Q: What is the target?

A: It is a polymerase beta nucleotidyltransferase domain-containing protein from Bacteroidota, possibly just one domain of it. Every structure and binding outcome here is a computational prediction, with no experimental measurement behind it.

Q: Where does the 80-residue minibinder sit, given these starting sequences?

Target: MYSREIAIKTAEKFVSDCIKSGLNIEKAVLFGSYAKNEQRKFSDIDIALISSQFTLKFLRNNKLTSKINIYYPDIEVHHFNTDYFNSGDPFIYEINETGYELQFKKDS

Binder: MSKYLKQIEKLLEELEKTDDEETKIKIQAKILGLMEAFVKIKGSEMLKKIFEALKSAVKNDPKISPNKFVMYAMAFIGYQ

The two are predicted to dock like this:
């Protein structure tokens, strides 16, 4: 189990590694139990990743991040297309209400 | 791509479309079995590590989320 602060640091490193791998990550949000500081021993670090490179094709999205994610076994990624993330979906609303926006340097 | 890897990918597509928990568990078990068989054939240390990591994750959380299961399975079939 991580502290919330260590989970944030770990998630920010994961996002940085995704960017180094060639992904254009526009926004990343820690949500779920770690964002609420309600994590337990086996809680996953829930991260929303937002990119125009993500689509509705769940398996293809996972293929883009899985090669990095395998080195971060406690991180669970939720992929969102940029335009879709601006929708009124209740799940996205909760992420925005309770989440912590991760800090990272975008690909230049 | 190997027949095993193509079959795993097909089962992942079925898993994505399935809402029934009992059926999800059965599909996951089939994928794990194919991964195990493929590791025995290839003998790759990296493929073995990915398989063992997924097997352990499923054992520790029988209701593993689809995102986490797919992450390990996609890493396995995409290993270069």
């Amino acid at each position: 189990m991580y502290s919330r602060e260590i989970a944030i640091k770990t998630a920010e490193k994961f996002v940085s590694d995704c960017i180094k791998s060639g992904l254009n990550i526009e926004k990343a949000v820690l949500f779920g139990s770690y964002a609420k500081n309600e994590q337990r021993k086996f809680s996953d670090i829930d991260i929303a990743l937002i990119s125009s490179q993500f689509t509705l094709k769940f398996l293809r999205n996972n293929k883009l991040t899985s090669k990095i994610n395998i080195y971060y076994p406690d991180i669970e990624v939720h992929h969102f297309n940029t335009d879709y993330f601006n929708s009124g979906d209740p799940f996205i609303y909760e992420i925005n209400e309770t989440g912590y926006e991760l800090q990272f340097k975008k690909d230049s | 791509m190997s027949k095993y890897l193509k079959q795993i990918e097909k089962l992942l597509e079925e898993l994505e479309k399935t809402d029934d928990e009992e059926t999800k568990i059965k599909i996951q078990a089939k994928i794990l079995g194919l991964m195990e068989a493929f590791v025995k054939i290839k003998g790759s240390e990296m493929l073995k590590k990915i398989f063992e990591a997924l097997k352990s994750a499923v054992k520790n959380d029988p209701k593993i989320s689809p995102n986490k299961f797919v992450m390990y399975a996609m890493a396995f079939i995409g290993y270069q």

A: It lies along a helical stretch of the target from F58 to Y71 and reaches the strand carrying E76 and V77, plus loop residues D44 and P73. The binder's fourth helix makes most of the contacts, with others from its first and third.

Q: Binder I50, in the third helix, rests against target I70. If I50F were adopted, would it be worth keeping?

A: No, predicted binding declines, and the variant has no reliable placement on the target. A rigid phenyl ring may be too bulky for the space that isoleucine fills.

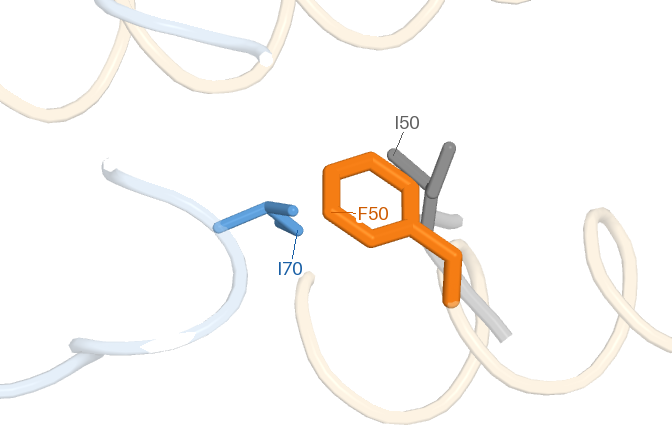
I50F laid onto the earlier design's pose near target I70, with the old side chain gray, the new one orange and target residues blue. Here and below, any dashes link polar atoms that lie close in one sampled model; a bond that most other predictions lack is treated as absent in the text.

Q: Binder Y72, in the fourth helix, also touches target I70. What is the expected outcome of Y72F?

A: Probably unchanged binding. The ring now meets target P73 instead, which suggests that the hydroxyl adds little and one nonpolar contact can replace another. Tyrosine stays.

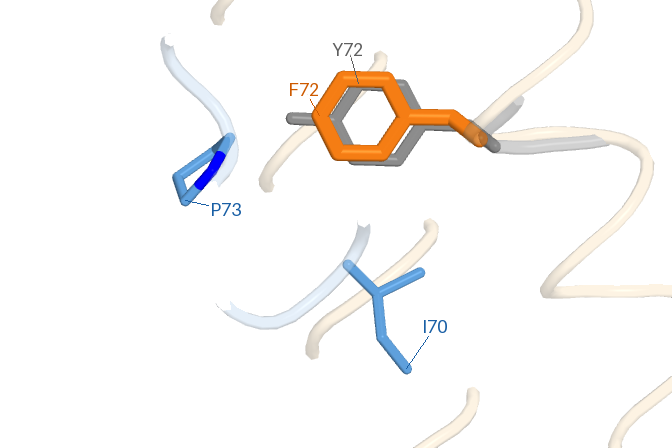
Y72F on the binder, with target I70 and P73.

Q: Binder E13, in the first helix, lies against target L59. True or false: E13H makes it a weaker binder.

A: False; predicted binding barely shifts, so glutamate stays. Histidine touches the same leucine, and that contact presumably has no need of a negative charge.

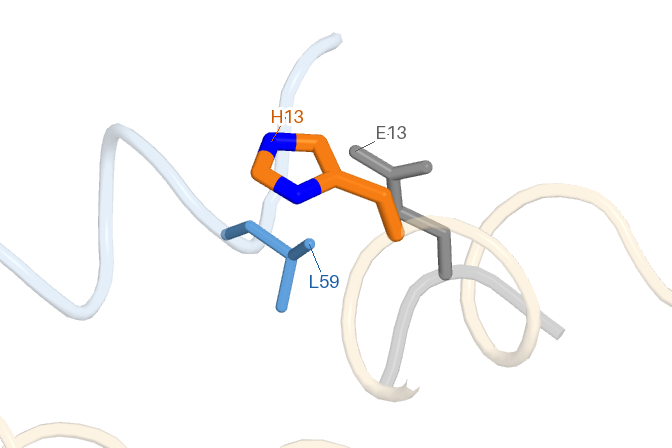
E13H on the binder, beside target L59.

Q: Binder M71, in the fourth helix, nestles among target S66, N69 and I70. Does M71Y impair binding?

A: Yes, the prediction is for impaired binding, with no dependable bound arrangement. Methionine can bend to follow the target helix, whereas a broad, stiff tyrosine probably cannot.

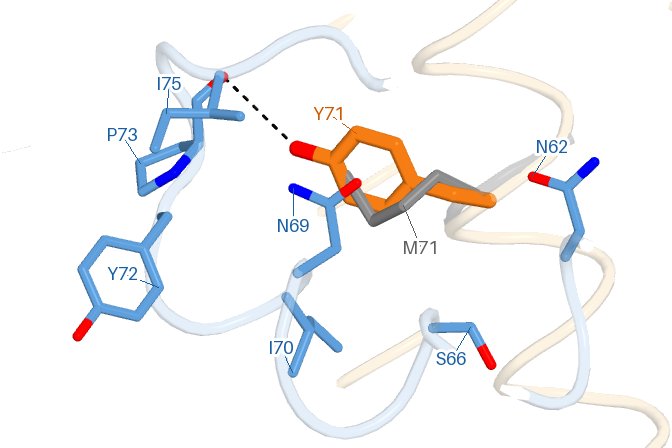
M71Y on the binder, with surrounding target residues including S66, N69 and I70.

Q: Binder E16, in the first helix, touches target F58. Might the E16V variant be expected to bind more poorly?

A: No; it is predicted to bind better and becomes the best design so far. Valine keeps the contact with target F58, and a small hydrophobic side chain likely suits that aromatic ring better than a carboxylate, which prefers water.

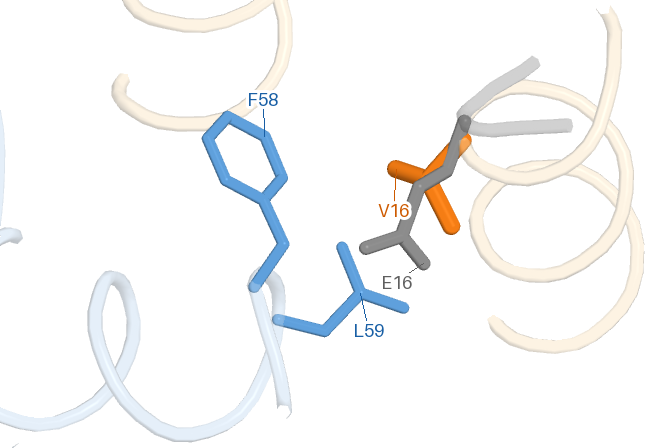
E16V on the binder, with target F58 and L59.

Q: Binder A75, in the fourth helix, sits against target S66. Would A75P be worth adopting?

A: No, computed binding declines sharply, and the binder's position becomes uncertain. Proline lacks the backbone hydrogen needed for helical hydrogen bonding, so it probably distorts the main contact helix.

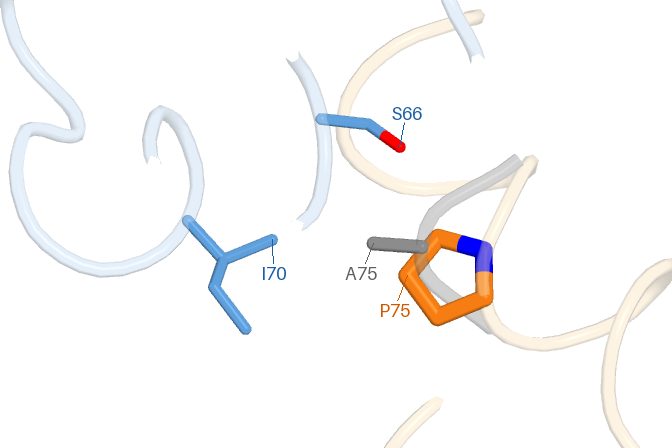
A75P on the binder, with target S66 and I70.

Q: Binder S65, in the loop before the fourth helix, hydrogen-bonds to target E76. What is expected of S65R?

A: Probably similar binding, so serine stays. Arginine lies along target E76 and forms salt bridges with it and target D44, while the backbone of binder G78 gains a hydrogen bond to target K67. The cost of immobilizing a long side chain and stripping water from charges may cancel these gains.

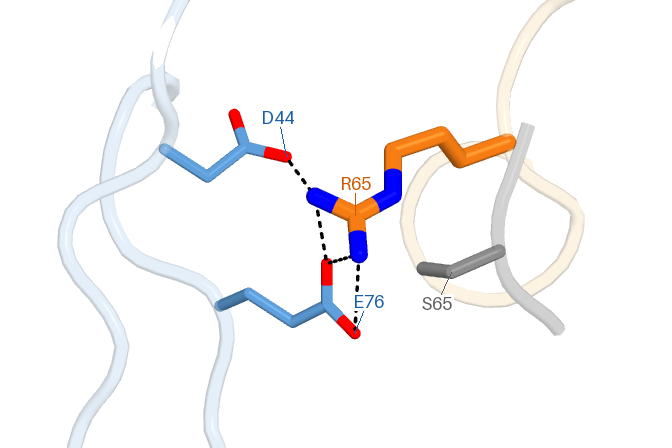
S65R on the binder, with target D44 and E76.

Q: Binder Y79, at the end of the fourth helix, has no consistent target contact. True or false: Y79F weakens binding.

A: False, it is predicted to bind far more strongly, and this variant is now the best design so far. Phenylalanine settles against target K67, although binder M46 loses a contact with target I70. Without its hydroxyl, the ring may lie more easily along the lysine's hydrocarbon stem.

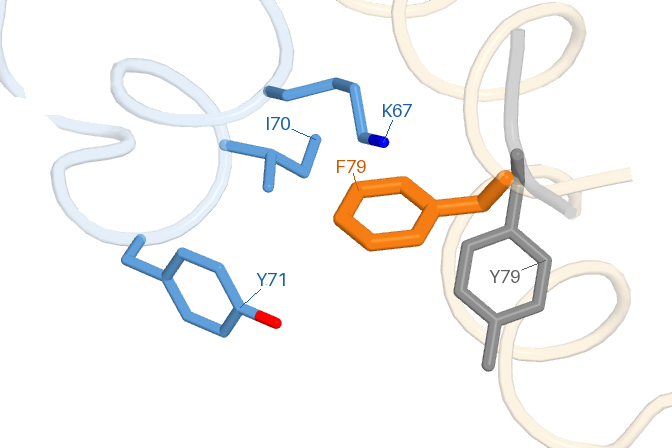
Y79F on the binder, with target K67, I70 and Y71.

Q: Binder M46, in the third helix, leans on target Y71. Does M46S impair binding?

A: Yes, modelled binding is severely impaired. Serine makes no lasting target contact, and binder F79 loses its contact with target K67. The long nonpolar methionine probably both covers the target's tyrosine and supports the packing nearby.

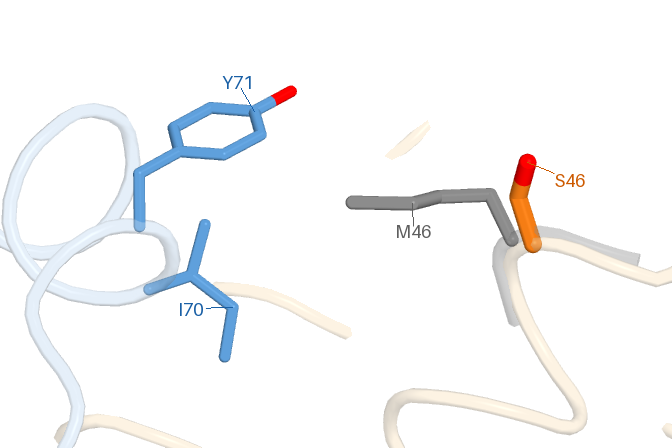
M46S on the binder, with target I70 and Y71.

Q: Binder G78, in the fourth helix, only grazes target K67. Might G78Y bind more poorly?

A: No; better binding is expected, and it joins E16V and Y79F in the best design so far. Tyrosine rests against target K67, offering a broad surface where glycine has no side chain. Replacing glycine may also steady the helix.

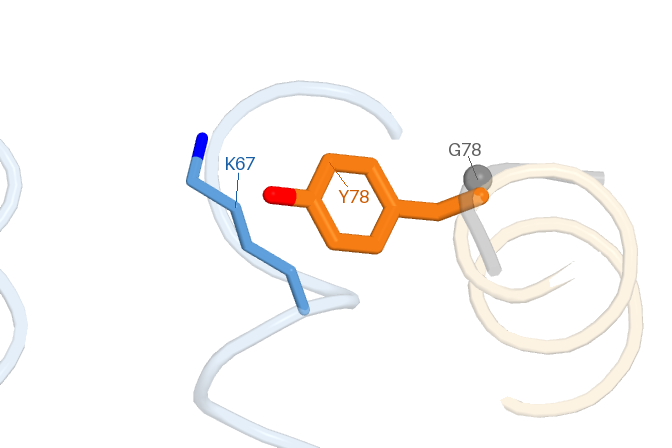
G78Y on the binder, beside target K67.

Q: Binder K68, in the fourth helix, forms a salt bridge with target D44. If K68F were adopted, would it be worth keeping?

A: No, predicted binding falls steeply. Phenylalanine touches target D44, D74, I75 and E76, but the salt bridge is gone. Three of those neighbors are acidic, so the ring probably shields charges from water without offering them a partner.

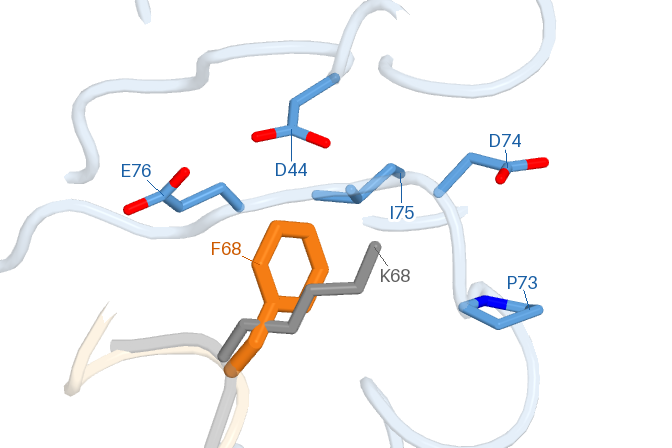
K68F on the binder, with target D44, P73, D74, I75 and E76.

Q: Binder Q28, in the second helix, has no regular contact with the target. What is the expected outcome of Q28H?

A: Probably improved binding, making this the best design so far. Histidine makes no regular contact either, but binder M74 now reaches target L59. An indirect adjustment of the binder's helices is possible, though the contacts do not establish a cause.

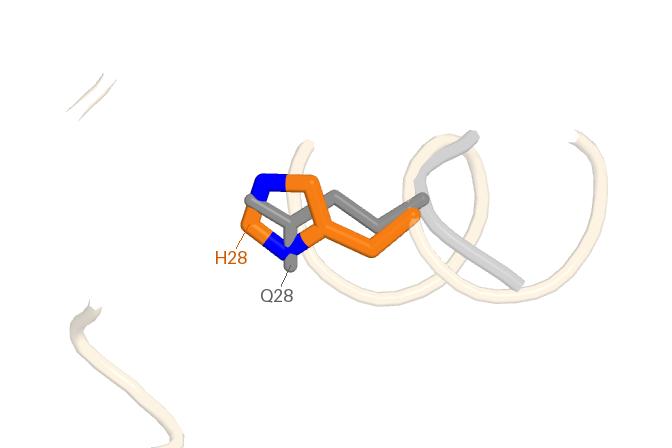
Q28H on the binder, with no target residue close enough to draw.

Q: Binder F51, in the third helix, makes no lasting target contact. True or false: F51Y makes it a weaker binder.

A: False; computed binding hardly moves, and phenylalanine stays. Tyrosine also remains clear of the target, so its hydroxyl has no apparent partner there.

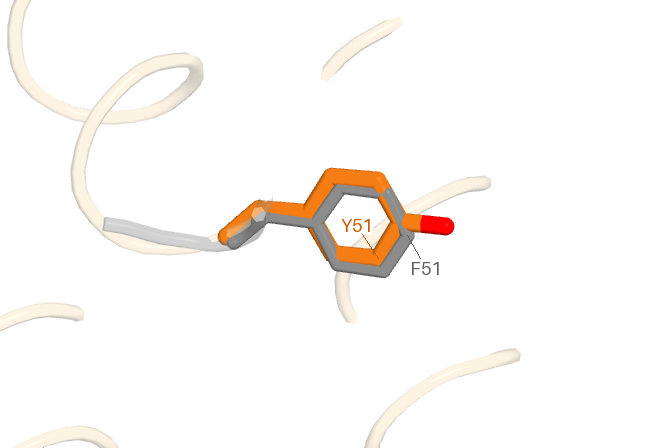
F51Y on the binder, with no target residue near enough to show.

Q: Binder K55, in the same helix, is also off the interface. Does K55R impair binding?

A: No; binding is predicted to remain intact, with no gain to justify a switch. Arginine preserves the positive charge and likewise does not engage the target.

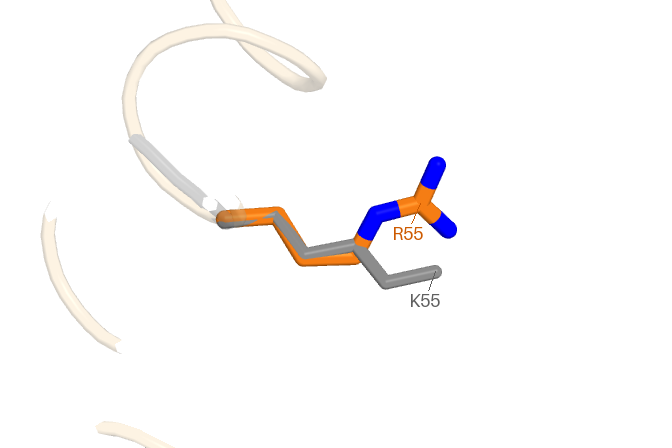
K55R on the binder, with no target residue in drawing range.

Q: Binder E13 still rests on target L59. Might E13D bind more poorly?

A: No; binding is expected to be similar, and glutamate stays. The shorter aspartate only brushes target L59, and binder M74 loses its contact with that leucine, suggesting that neither contact is decisive.

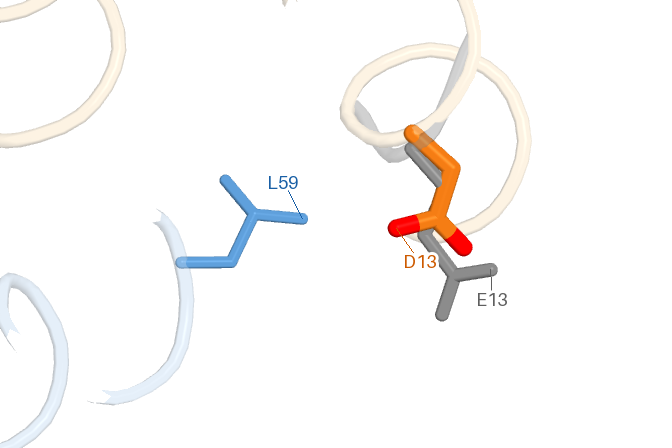
E13D on the binder, beside target L59.

Q: Binder E52, in the third helix, has no steady partner on the target. Would E52L be worth adopting?

A: Not especially; predicted binding barely changes. Leucine finds no partner either, so the added hydrophobic surface presumably goes unused.

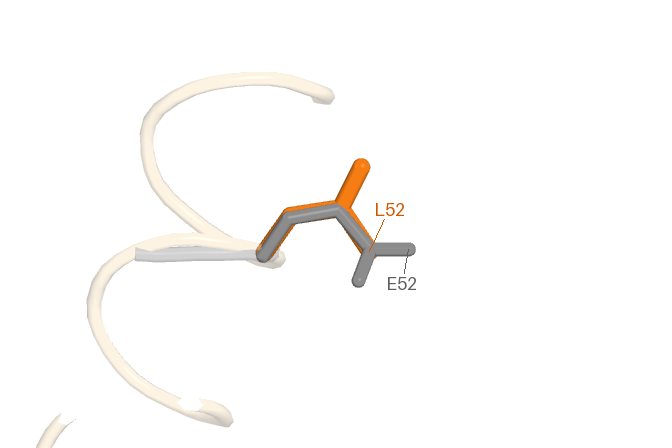
E52L on the binder, with no target residue close enough to draw.

Q: What is the expected outcome of E13N, at the binder glutamate that touches target L59?

A: Probably unchanged binding, so glutamate remains. Asparagine keeps that contact, while binder M74 again loses its own with target L59. This position seems tolerant of differences in both length and charge.

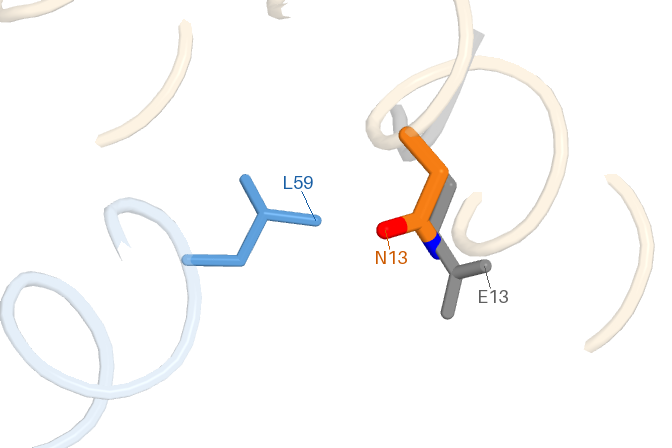
E13N on the binder, beside target L59.

Q: Binder Y78 lies against target K67. True or false: Y78D weakens binding.

A: True, it is predicted to become weaker, so tyrosine stays. Aspartate still touches target K67, and binder F79 regains contact with that lysine, but no salt bridge appears despite the opposite charges. Since tyrosine outperforms both glycine and aspartate, broad packing surface is probably what helps here.

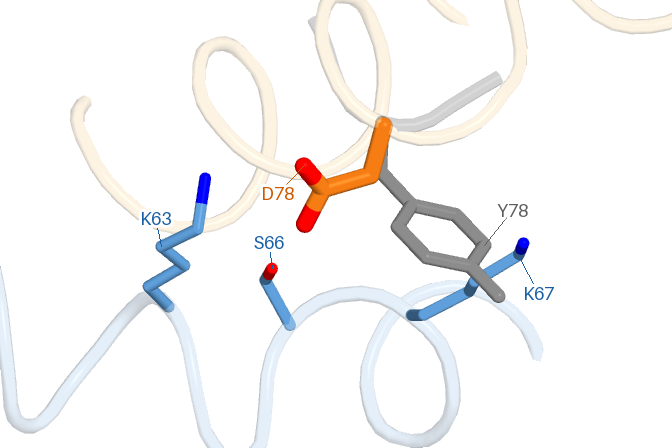
Y78D on the binder, with target K63, S66 and K67.

Q: Which design is best overall?

A: The one carrying E16V, Q28H, G78Y and Y79F. It is predicted to bind far better than the starting design, with a confidently modelled interface in which binder V16 touches target F58 and L59, binder Y78 covers target K67, and binder F79 now rests on target Y71.

Final binder: MSKYLKQIEKLLEELVKTDDEETKIKIHAKILGLMEAFVKIKGSEMLKKIFEALKSAVKNDPKISPNKFVMYAMAFIYFQ

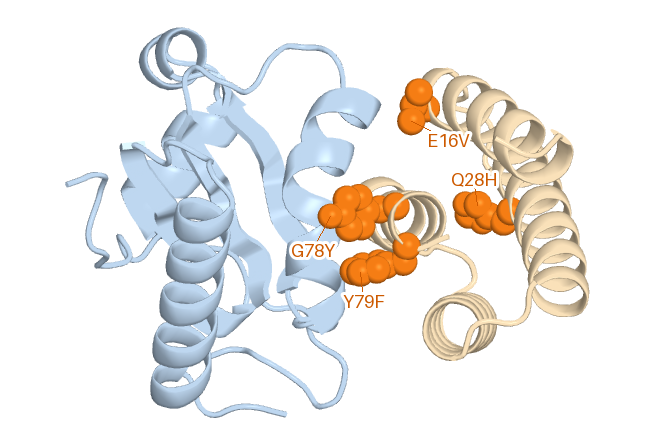
The whole final complex, with the target pale blue, the binder pale orange and the side chains that differ from the start as orange spheres.

Q: What does this target want from a binder?

A: The predictions favor nonpolar packing along the target's helical stretch. That means a small hydrophobic residue at binder 16 against target F58 and L59, methionine at binder 46 against target Y71, and aromatic rings near target K67 and Y71, with tyrosine at binder 78 and phenylalanine at 79. Around target S66 and I70, they favor keeping binder I50, M71 and A75.

At the acidic edge, they favor binder K68 paired with target D44, while serine at binder 65 suffices for target E76. Histidine is preferred at binder 28, for unclear reasons. Binder L12, N67, V70 and M74 also line the interface, but no variant tests them. Binder positions 13, 51, 52, 55 and 72 tolerate the substitutions tried.

The changes to avoid on the binder, according to the predictions, are bulky rings at 50 and 71, proline within the contact helix, a small polar residue at 46, aspartate at 78, and a nonpolar ring in place of the lysine at 68.